# Designing a minibinder against fluorescence recovery protein

A tryptophan on a helix near the C-terminus is the most distinctive residue of this site on bacterial fluorescence recovery protein. The site also includes several arginines, a serine-bearing loop and the N-terminal tail. All structures and binding effects described here were computed, not measured.

Target sequence: MADLRWSHSEKEVARAAFDAALSRELAAIRKESVAMLERSATSVEVWQVHDFLSEKRDEVDRKYDYRYSVLISVFGRLLHEGWLNETDLTGISPEKLQLIQRSAAAWEKVDA

Starting design, a 94-residue minibinder: MKIIRIEDIDDLEEDIDLEVAKNVIENIEDDDDVLFVRLDDVAALFLDEGDRYYLFLLGDGIDELEVQAVSGLDEKTFKEYKKVYQYMFAEELQ

The two are predicted to dock like this:
């Protein structure tokens, strides 16, 4: 029997995992932005950093969707992209973990 | 036929939320685009109503699969998740 509802303890784990993945991704975006600025040779190239940040903001705003009905897909994507580790999800039911892992494998095919 | 807005429903743990989701499913029209995928006792239903896009997560109920969650999605997210779920359940068929 599969139960896709999130218990109180699962909601706590999910929130922590979601926030950790977001923090890791934002840190990586900041790091890349600094590297882009250090590589720029002309003043026009500064606008490439703006475009990068604008695209990343749109991506992050869409991807980090904290609704329990979509978290399987969200966490699957975050596992696939490397922002989330399986250990971050300790405490989530085996049924949800299996679906999240299958979602991560599916995201690999969508991106290929 | 009842028309119920479900765009604000993101977790269907209550009986009221389940009835709203059931009413949406019962009122699917001929011109709605529907994809239903099933793996054992869980399923996902992707509903494209033209100007609204929904994902329903279905699990075990009393006699049949029941809605356990529903989300309104933008078009881009809907198409991405639809592909993800197709790959998730296509591997089961192999």
């Amino acid at each position: 029997m599969a139960d896709l509802r999130w218990s109180h303890s699962e909601k706590e784990v999910a929130r922590a995992a979601f926030d950790a993945a977001l923090s890791r991704e934002l840190a990586a975006i900041r790091k890349e932005s600094v590297a882009m600025l250090e590589r720029s040779a002309t003043s026009v190239e500064v606008w490439q950093v703006h475009d990068f940040l604008s695209e990343k903001r749109d991506e992050v705003d869409r991807k980090y969707d904290y609704r329990y009905s979509v978290l399987i897909s969200v966490f699957g994507r975050l596992l696939h992209e490397g922002w989330l580790n399986e250990t971050d999800l300790t405490g989530i039911s085996p049924e949800k973990l299996q679906l999240i892992q299958r979602s991560a494998a599916a995201w690999e095919k969508v991106d290929a | 036929m009842k028309i119920i807005r479900i765009e604000d429903i993101d977790d269907l743990e209550e009986d009221i939320d389940l009835e709203v989701a059931k009413n949406v499913i019962e009122n699917i029209e001929d011109d709605d685009d529907v994809l239903f995928v099933r793996l054992d006792d869980v399923a996902a239903l992707f509903l494209d109503e033209g100007d609204r896009y929904y994902l329903f997560l279905l699990g075990d109920g009393i006699d049949e699969l029941e809605v356990q969650a529903v989300s309104g999605l933008d078009e881009k997210t809907f198409k991405e998740y639809k592909k993800v779920y197709q790959y998730m359940f296509a591997e089961e068929l192999q």

Each mutant was made from the working design, the best so far, and compared with it. All substitutions were in the binder.

## 1. L12K, Q68L, V84A

Gln68, on strand 4, packed against the target's Leu4 and hydrogen-bonded to its backbone. Val84, on helix 3, rested on the target's Ser103 and Trp107, while the loop residue Leu12 had no steady contact.

The mutant underperformed in silico and could not be placed reliably on the target. Leucine cannot make glutamine's hydrogen bond and alanine covers less of a tryptophan, so either loss may have mattered.

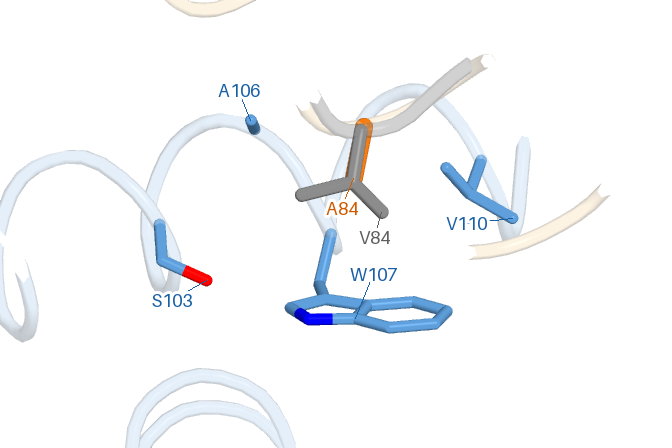
V84A beside the target's Ser103, Ala106, Trp107 and Val110, with the old side chain gray, the new one orange and target residues blue. In every panel, a dashed line is a polar contact in that particular model; the text counts only contacts that most of the models share.

## 2. D10W, K76Y, Y85I

On helix 3, Lys76 lay against the target's Arg62 despite their like charges, and Tyr85 grazed the target's Ile72 and Ser73. Asp10, on helix 1, made no lasting contact.

The predicted effect was negative. No dependable pose emerged, leaving the cause unresolved.

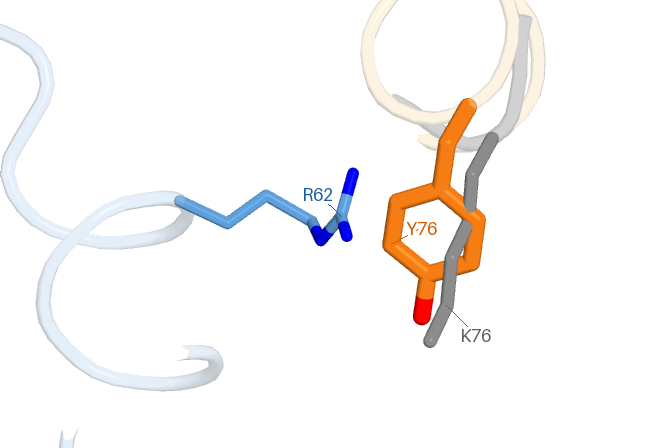
K76Y near the target's Arg62.

## 3. V42L, D74S, E80R, M88V

On helix 3, Glu80 formed salt bridges with the target's Arg62 and Arg77 and touched Trp107, while Met88 lay on Arg102 and Ser103. Val42, on strand 2, met the target's Leu4, and the loop residue Asp74 brushed Arg62.

This mutant scored far below the working design, with its pose uncertain. Putting a positive charge between arginines was a plausible cause, though it was not tested alone.

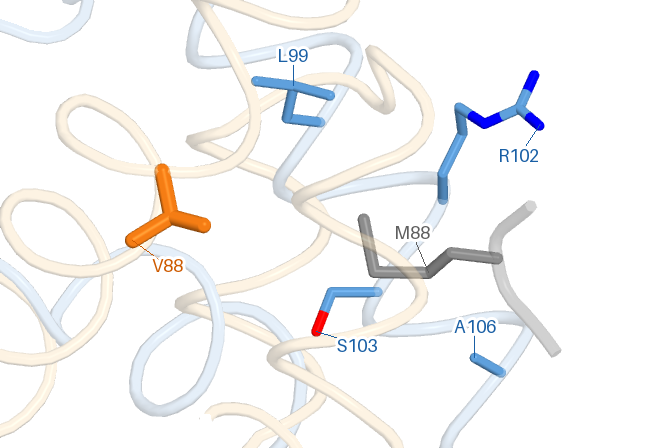
M88V, laid onto the earlier design's pose, with the target's Leu99, Arg102, Ser103 and Ala106.

## 4. L73A

Leu73, on strand 4, only skimmed the target's Arg67 and Val70.

Alanine was inferior by the score and gave no trustworthy pose. Such light contacts hardly explain this; the leucine may have supported the binder's own fold.

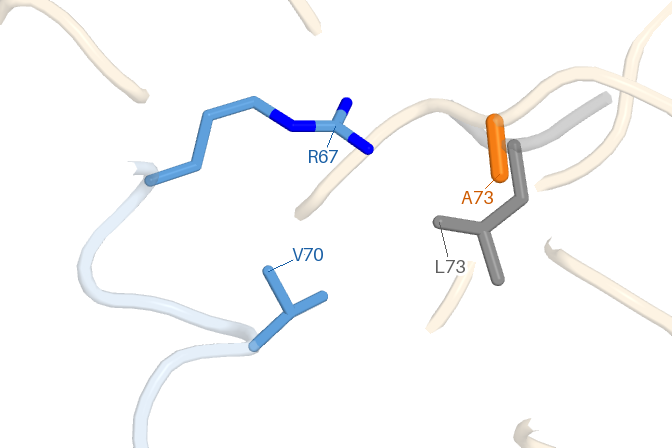
L73A beside the target's Arg67 and Val70.

## 5. L58P, D60N, G72Y, D74R

On strand 3, Leu58 grazed the target's Leu4 and Asp60 touched its Met1. Gly72, on strand 4, made a backbone hydrogen bond to the target's Arg67, and Asp74 lay at the edge of Arg62.

The substitutions were predicted to destabilize the complex severely, and no pose was convincing. Proline may have disrupted the strand, and the new arginine may have been repelled by the target's.

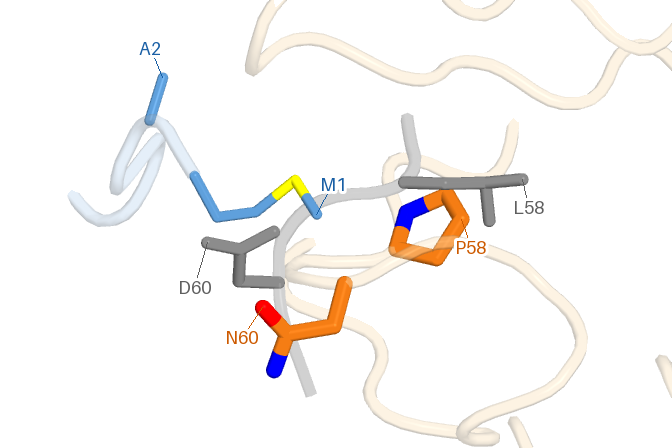
D60N and L58P with the target's Met1 and Ala2.

## 6. E14D, L57M, G72E

Leu57, on strand 3, packed against the target's Leu4 and Ser69. Gly72 held its backbone bond to Arg67, and the loop residue Glu14 had no stable partner.

The mutant outperformed the working design in silico and replaced it. Met57 and Glu72 kept the old contacts. Asp14 now touched the target's Arg67 and hydrogen-bonded to Ser69, and the binder's Asp15 paired with Arg67, although Asp41 lost a bond to the backbone of the target's Ala2. Better engagement of the acidic loop may have supplied the gain.

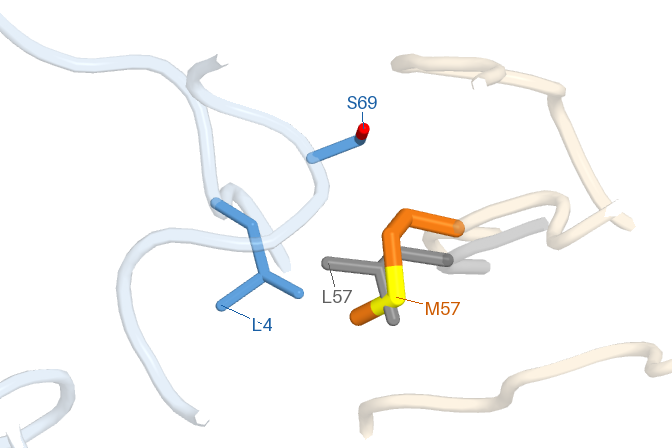
L57M against the target's Leu4 and Ser69.

## 7. K76R

Lys76 still lay alongside the target's Arg62.

The mutant scored level with the working design and was not kept. Arginine preserved both the packing and the like-charge pairing, consistent with the unchanged outcome.

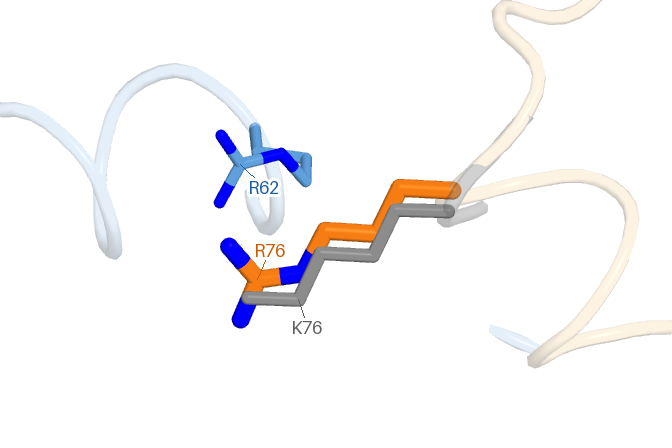
K76R next to the target's Arg62.

## 8. E72I, E80D, M88I

Glu72 bonded through its backbone to the target's Arg67, and Glu80 bridged Arg62 and Arg77. Met88 lay across the target's Leu99, Arg102 and Ser103, with a backbone hydrogen bond to Arg102.

The predicted effect was negative, and the binder's placement was unclear. Aspartate may have been too short for both arginines, or branched isoleucine a poor substitute for flexible methionine.

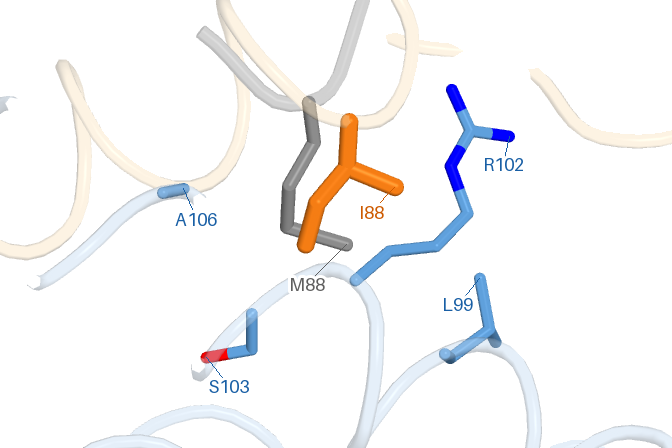
M88I with the target's Leu99, Arg102, Ser103 and Ala106.

## 9. V70A

The binder's Val70, on strand 4, by now only brushed the target's Ser69.

Alanine was predicted to stabilize the complex and was carried forward. Its contact stayed light, while Asp41 regained its bond to the target's Ala2 and Asp15 lost its salt bridge. The smaller side chain perhaps let the sheet settle, but the contacts gave no clear explanation.

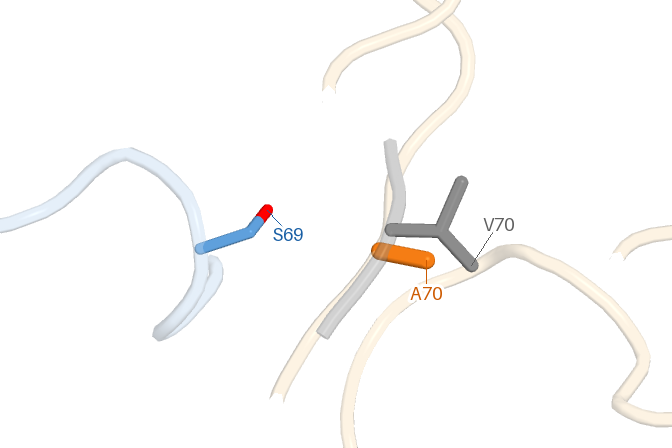
V70A beside the target's Ser69.

## 10. L58P

Leu58, within strand 3, made only glancing contact with the target's Leu4.

Proline scored far below leucine. It had no steady contact, and the binder's Met57 and Gln68 lost their packing and hydrogen bond, respectively, with Leu4. New contacts with the target's Met1 and Leu99 did not compensate. Lacking a backbone NH, proline probably distorted the sheet that held the target's tail.

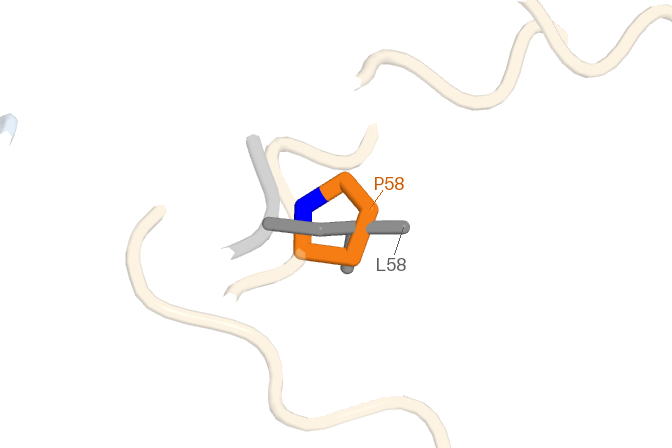
L58P, with no target residue close enough to be drawn.

## 11. E13Y, K76R, E92V

The loop residues Glu13 and Glu92 had no persistent contacts at this stage, and Lys76 touched the target's Arg62.

The predicted effect was neutral, so the working design stayed. Tyr13 and Val92 found no partners, and Arg76 behaved like lysine. Gains elsewhere, including a salt bridge from Asp40 to the target's Arg102, may have been offset by the loss of Met88's backbone bond to that arginine.

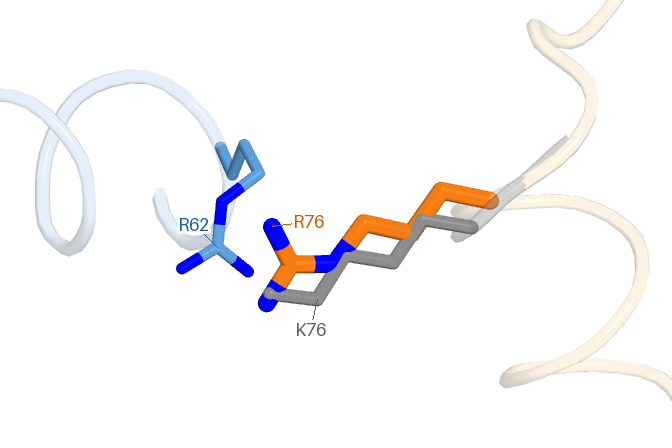
K76R alongside the target's Arg62.

## 12. F36L, G59A, K83R

Lys83, on helix 3, packed on the target's Val110. Phe36 on strand 1 and Gly59 on strand 3 made no regular contact.

The mutant was superior by the score and became the working design. Ala59 lightly touched the target's Ala2, Arg83 only grazed Val110, and Leu36 stayed out of contact. These small shifts explained little; replacing glycine may have stiffened the strand.

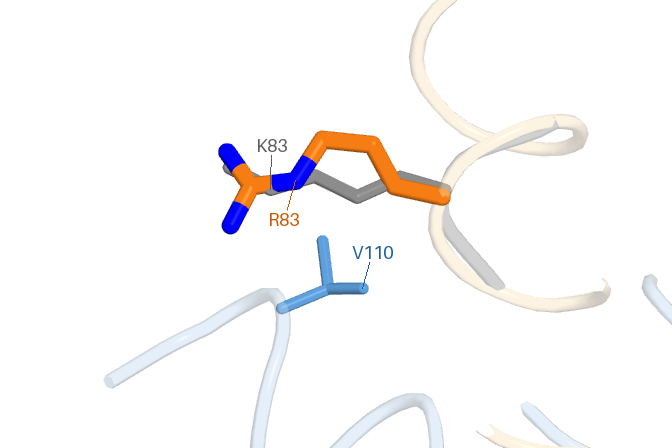
K83R near the target's Val110.

## 13. D15M, V42W, L58V

The loop residue Asp15 now lay against the target's Arg67, Tyr68 and Ser69, hydrogen-bonding to the last two. Val42 packed on the target's Leu4, which Leu58 skimmed.

The mutant underperformed badly in silico, and the pose shifted. Met15 and Val58 had no steady contacts. Trp42 still met Leu4, but Gln68 no longer packed there. Losing aspartate's hydrogen bonds and crowding the tail with tryptophan were both plausible causes.

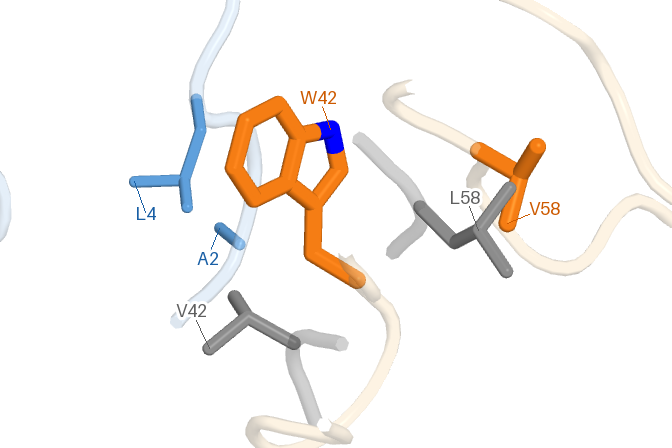
V42W and L58V with the target's Ala2 and Leu4.

## 14. D11E, V37L, L39Y, I62N

Leu39, on strand 1, rested against the target's Arg102. Asp11 on helix 1, Val37 on strand 1 and Ile62 in a loop lacked steady contacts.

The mutant scored above the working design, and all four substitutions were kept. Tyr39 packed on the target's Leu99 and Arg102 and hydrogen-bonded to Gln98 and Arg102, while the other three remained uninvolved. A ring tipped with a hydroxyl suits such a mixed surface, making tyrosine the likeliest contributor, though it was not isolated.

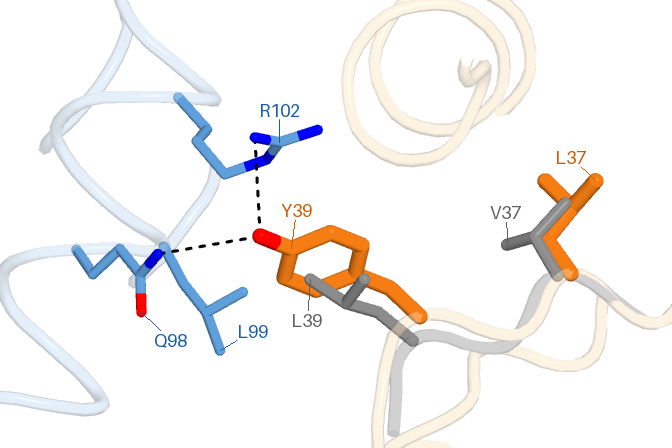
L39Y and V37L with the target's Gln98, Leu99 and Arg102.

## 15. V42N, L73Q, E80Q

Val42 touched the target's Leu4, and Leu73 brushed its Arg67 and Val70. Glu80 paired with Arg62 and Arg77 and leaned on Trp107.

The predicted effect was strongly negative. Asn42 still met Leu4 and Gln73 hydrogen-bonded to Arg67, but Gln80 kept only the tryptophan contact. The binder's Thr77 also lost its bond to Arg62, and Tyr81 left Trp107. Removing the charge may have loosened helix 3, although losing two hydrophobic side chains could also have hurt.

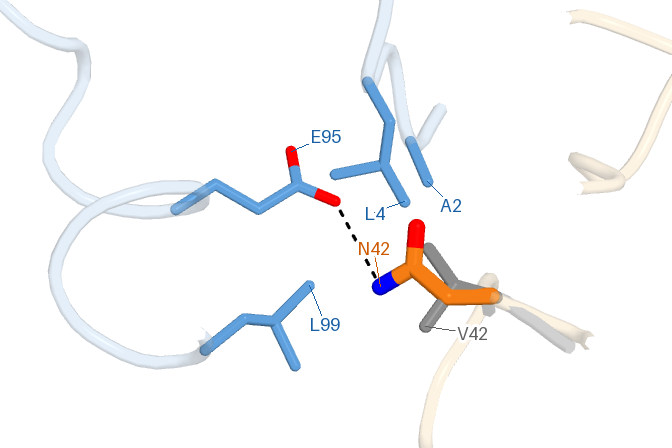
V42N with the target's Ala2, Leu4, Glu95 and Leu99.

## 16. K76E

Lys76 remained close to the target's similarly charged Arg62.

Glutamate was inferior by the score, even though it formed a salt bridge with Arg62. Elsewhere, Asp15 lost its bonds to the backbone of the target's Tyr68 and Ser69, and Tyr39 left Leu99. The new pairing may have drawn the binder away from more useful contacts.

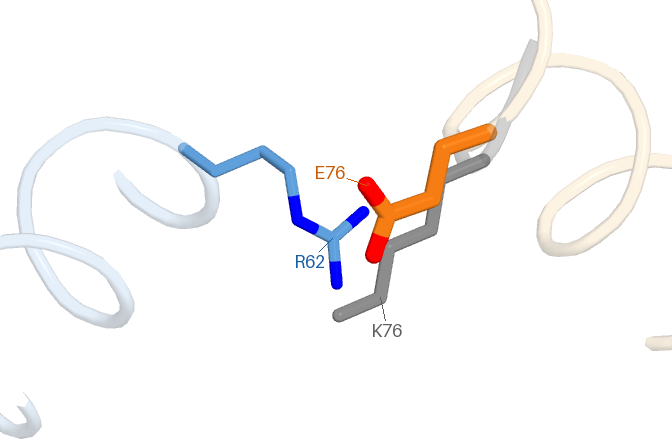
K76E beside the target's Arg62.

## 17. A70S, E80R, Y81W

Ala70 grazed the target's Ser69, and Glu80 bridged its two arginines. Tyr81, on helix 3, covered the target's Val70, Ser73 and Trp107.

The substitutions were predicted to destabilize the complex greatly. Ser70 and Trp81 kept the old contacts. Arg80 reached the target's Asp111 but gave up both original salt bridges and faced Arg77, while Asp15 lost its hydrogen bonds. Charge reversal was the leading suspect.

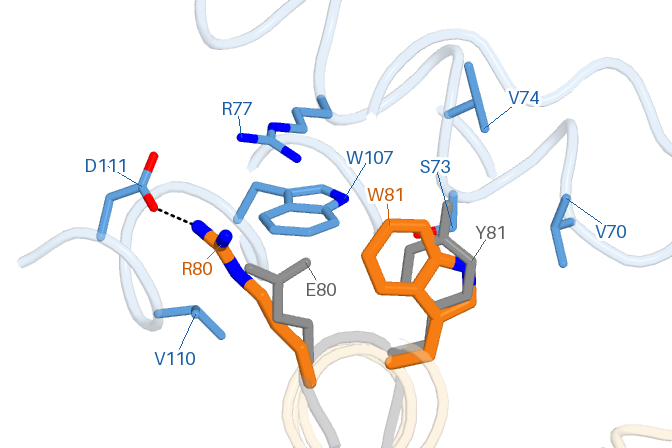
Y81W and E80R with the target's Val70, Ser73, Arg77, Trp107 and Asp111.

## 18. D51G

Asp51 sat in a loop with no steady target contact.

Glycine scored far below aspartate. It made no contact either, yet the pose moved and Asp15 lost its packing on the target's Arg67 and its bonds to the backbone of Tyr68 and Ser69. The effect was presumably indirect, perhaps through a more flexible loop.

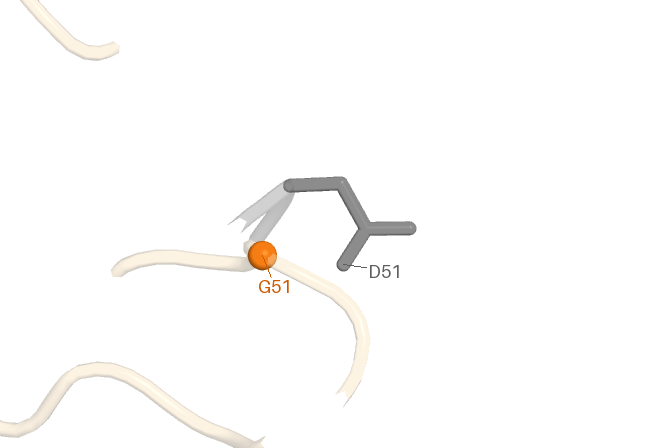
D51G, with no target residue near enough to be shown.

## The final design

Mutant 14 was the best overall, scoring far above the start with a confidently predicted interface. It carried D11E, E14D, F36L, V37L, L39Y, L57M, G59A, I62N, V70A, G72E and K83R.

Final sequence: MKIIRIEDIDELEDDIDLEVAKNVIENIEDDDDVLLLRYDDVAALFLDEGDRYYLFMLADGNDELEVQAASELDEKTFKEYKRVYQYMFAEELQ

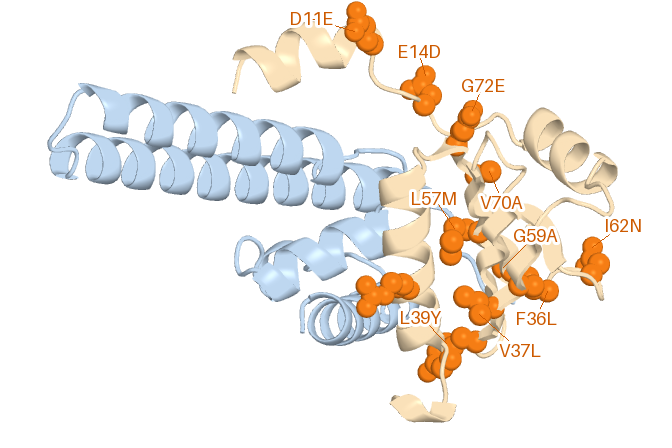
The final complex, with the target pale blue, the binder pale orange and side chains that differ from the start as orange spheres.

## What the target wants

On binder helix 3, the predictions favor glutamate at 80 facing the target's Arg62 and Arg77, with Tyr81 and Val84 against Trp107. Binder Met88 and Tyr39 cover the target's Leu99 and Arg102, the tyrosine adding hydrogen bonds. Much of this evidence came from combined substitutions, so individual preferences remain inferences.

Along the sheet, the predictions favor moderately sized hydrophobic residues at binder positions 42 and 57, plus Gln68, around the target's Leu4. They also favor a small residue at binder position 70, and Asp15 hydrogen-bonding to the target's Tyr68 and Ser69.

They disfavor proline at binder position 58, alanine at 73, glycine at 51 and, probably, any replacement of Glu80. At 76, lysine and arginine both served, while glutamate fared worse despite its modelled salt bridge.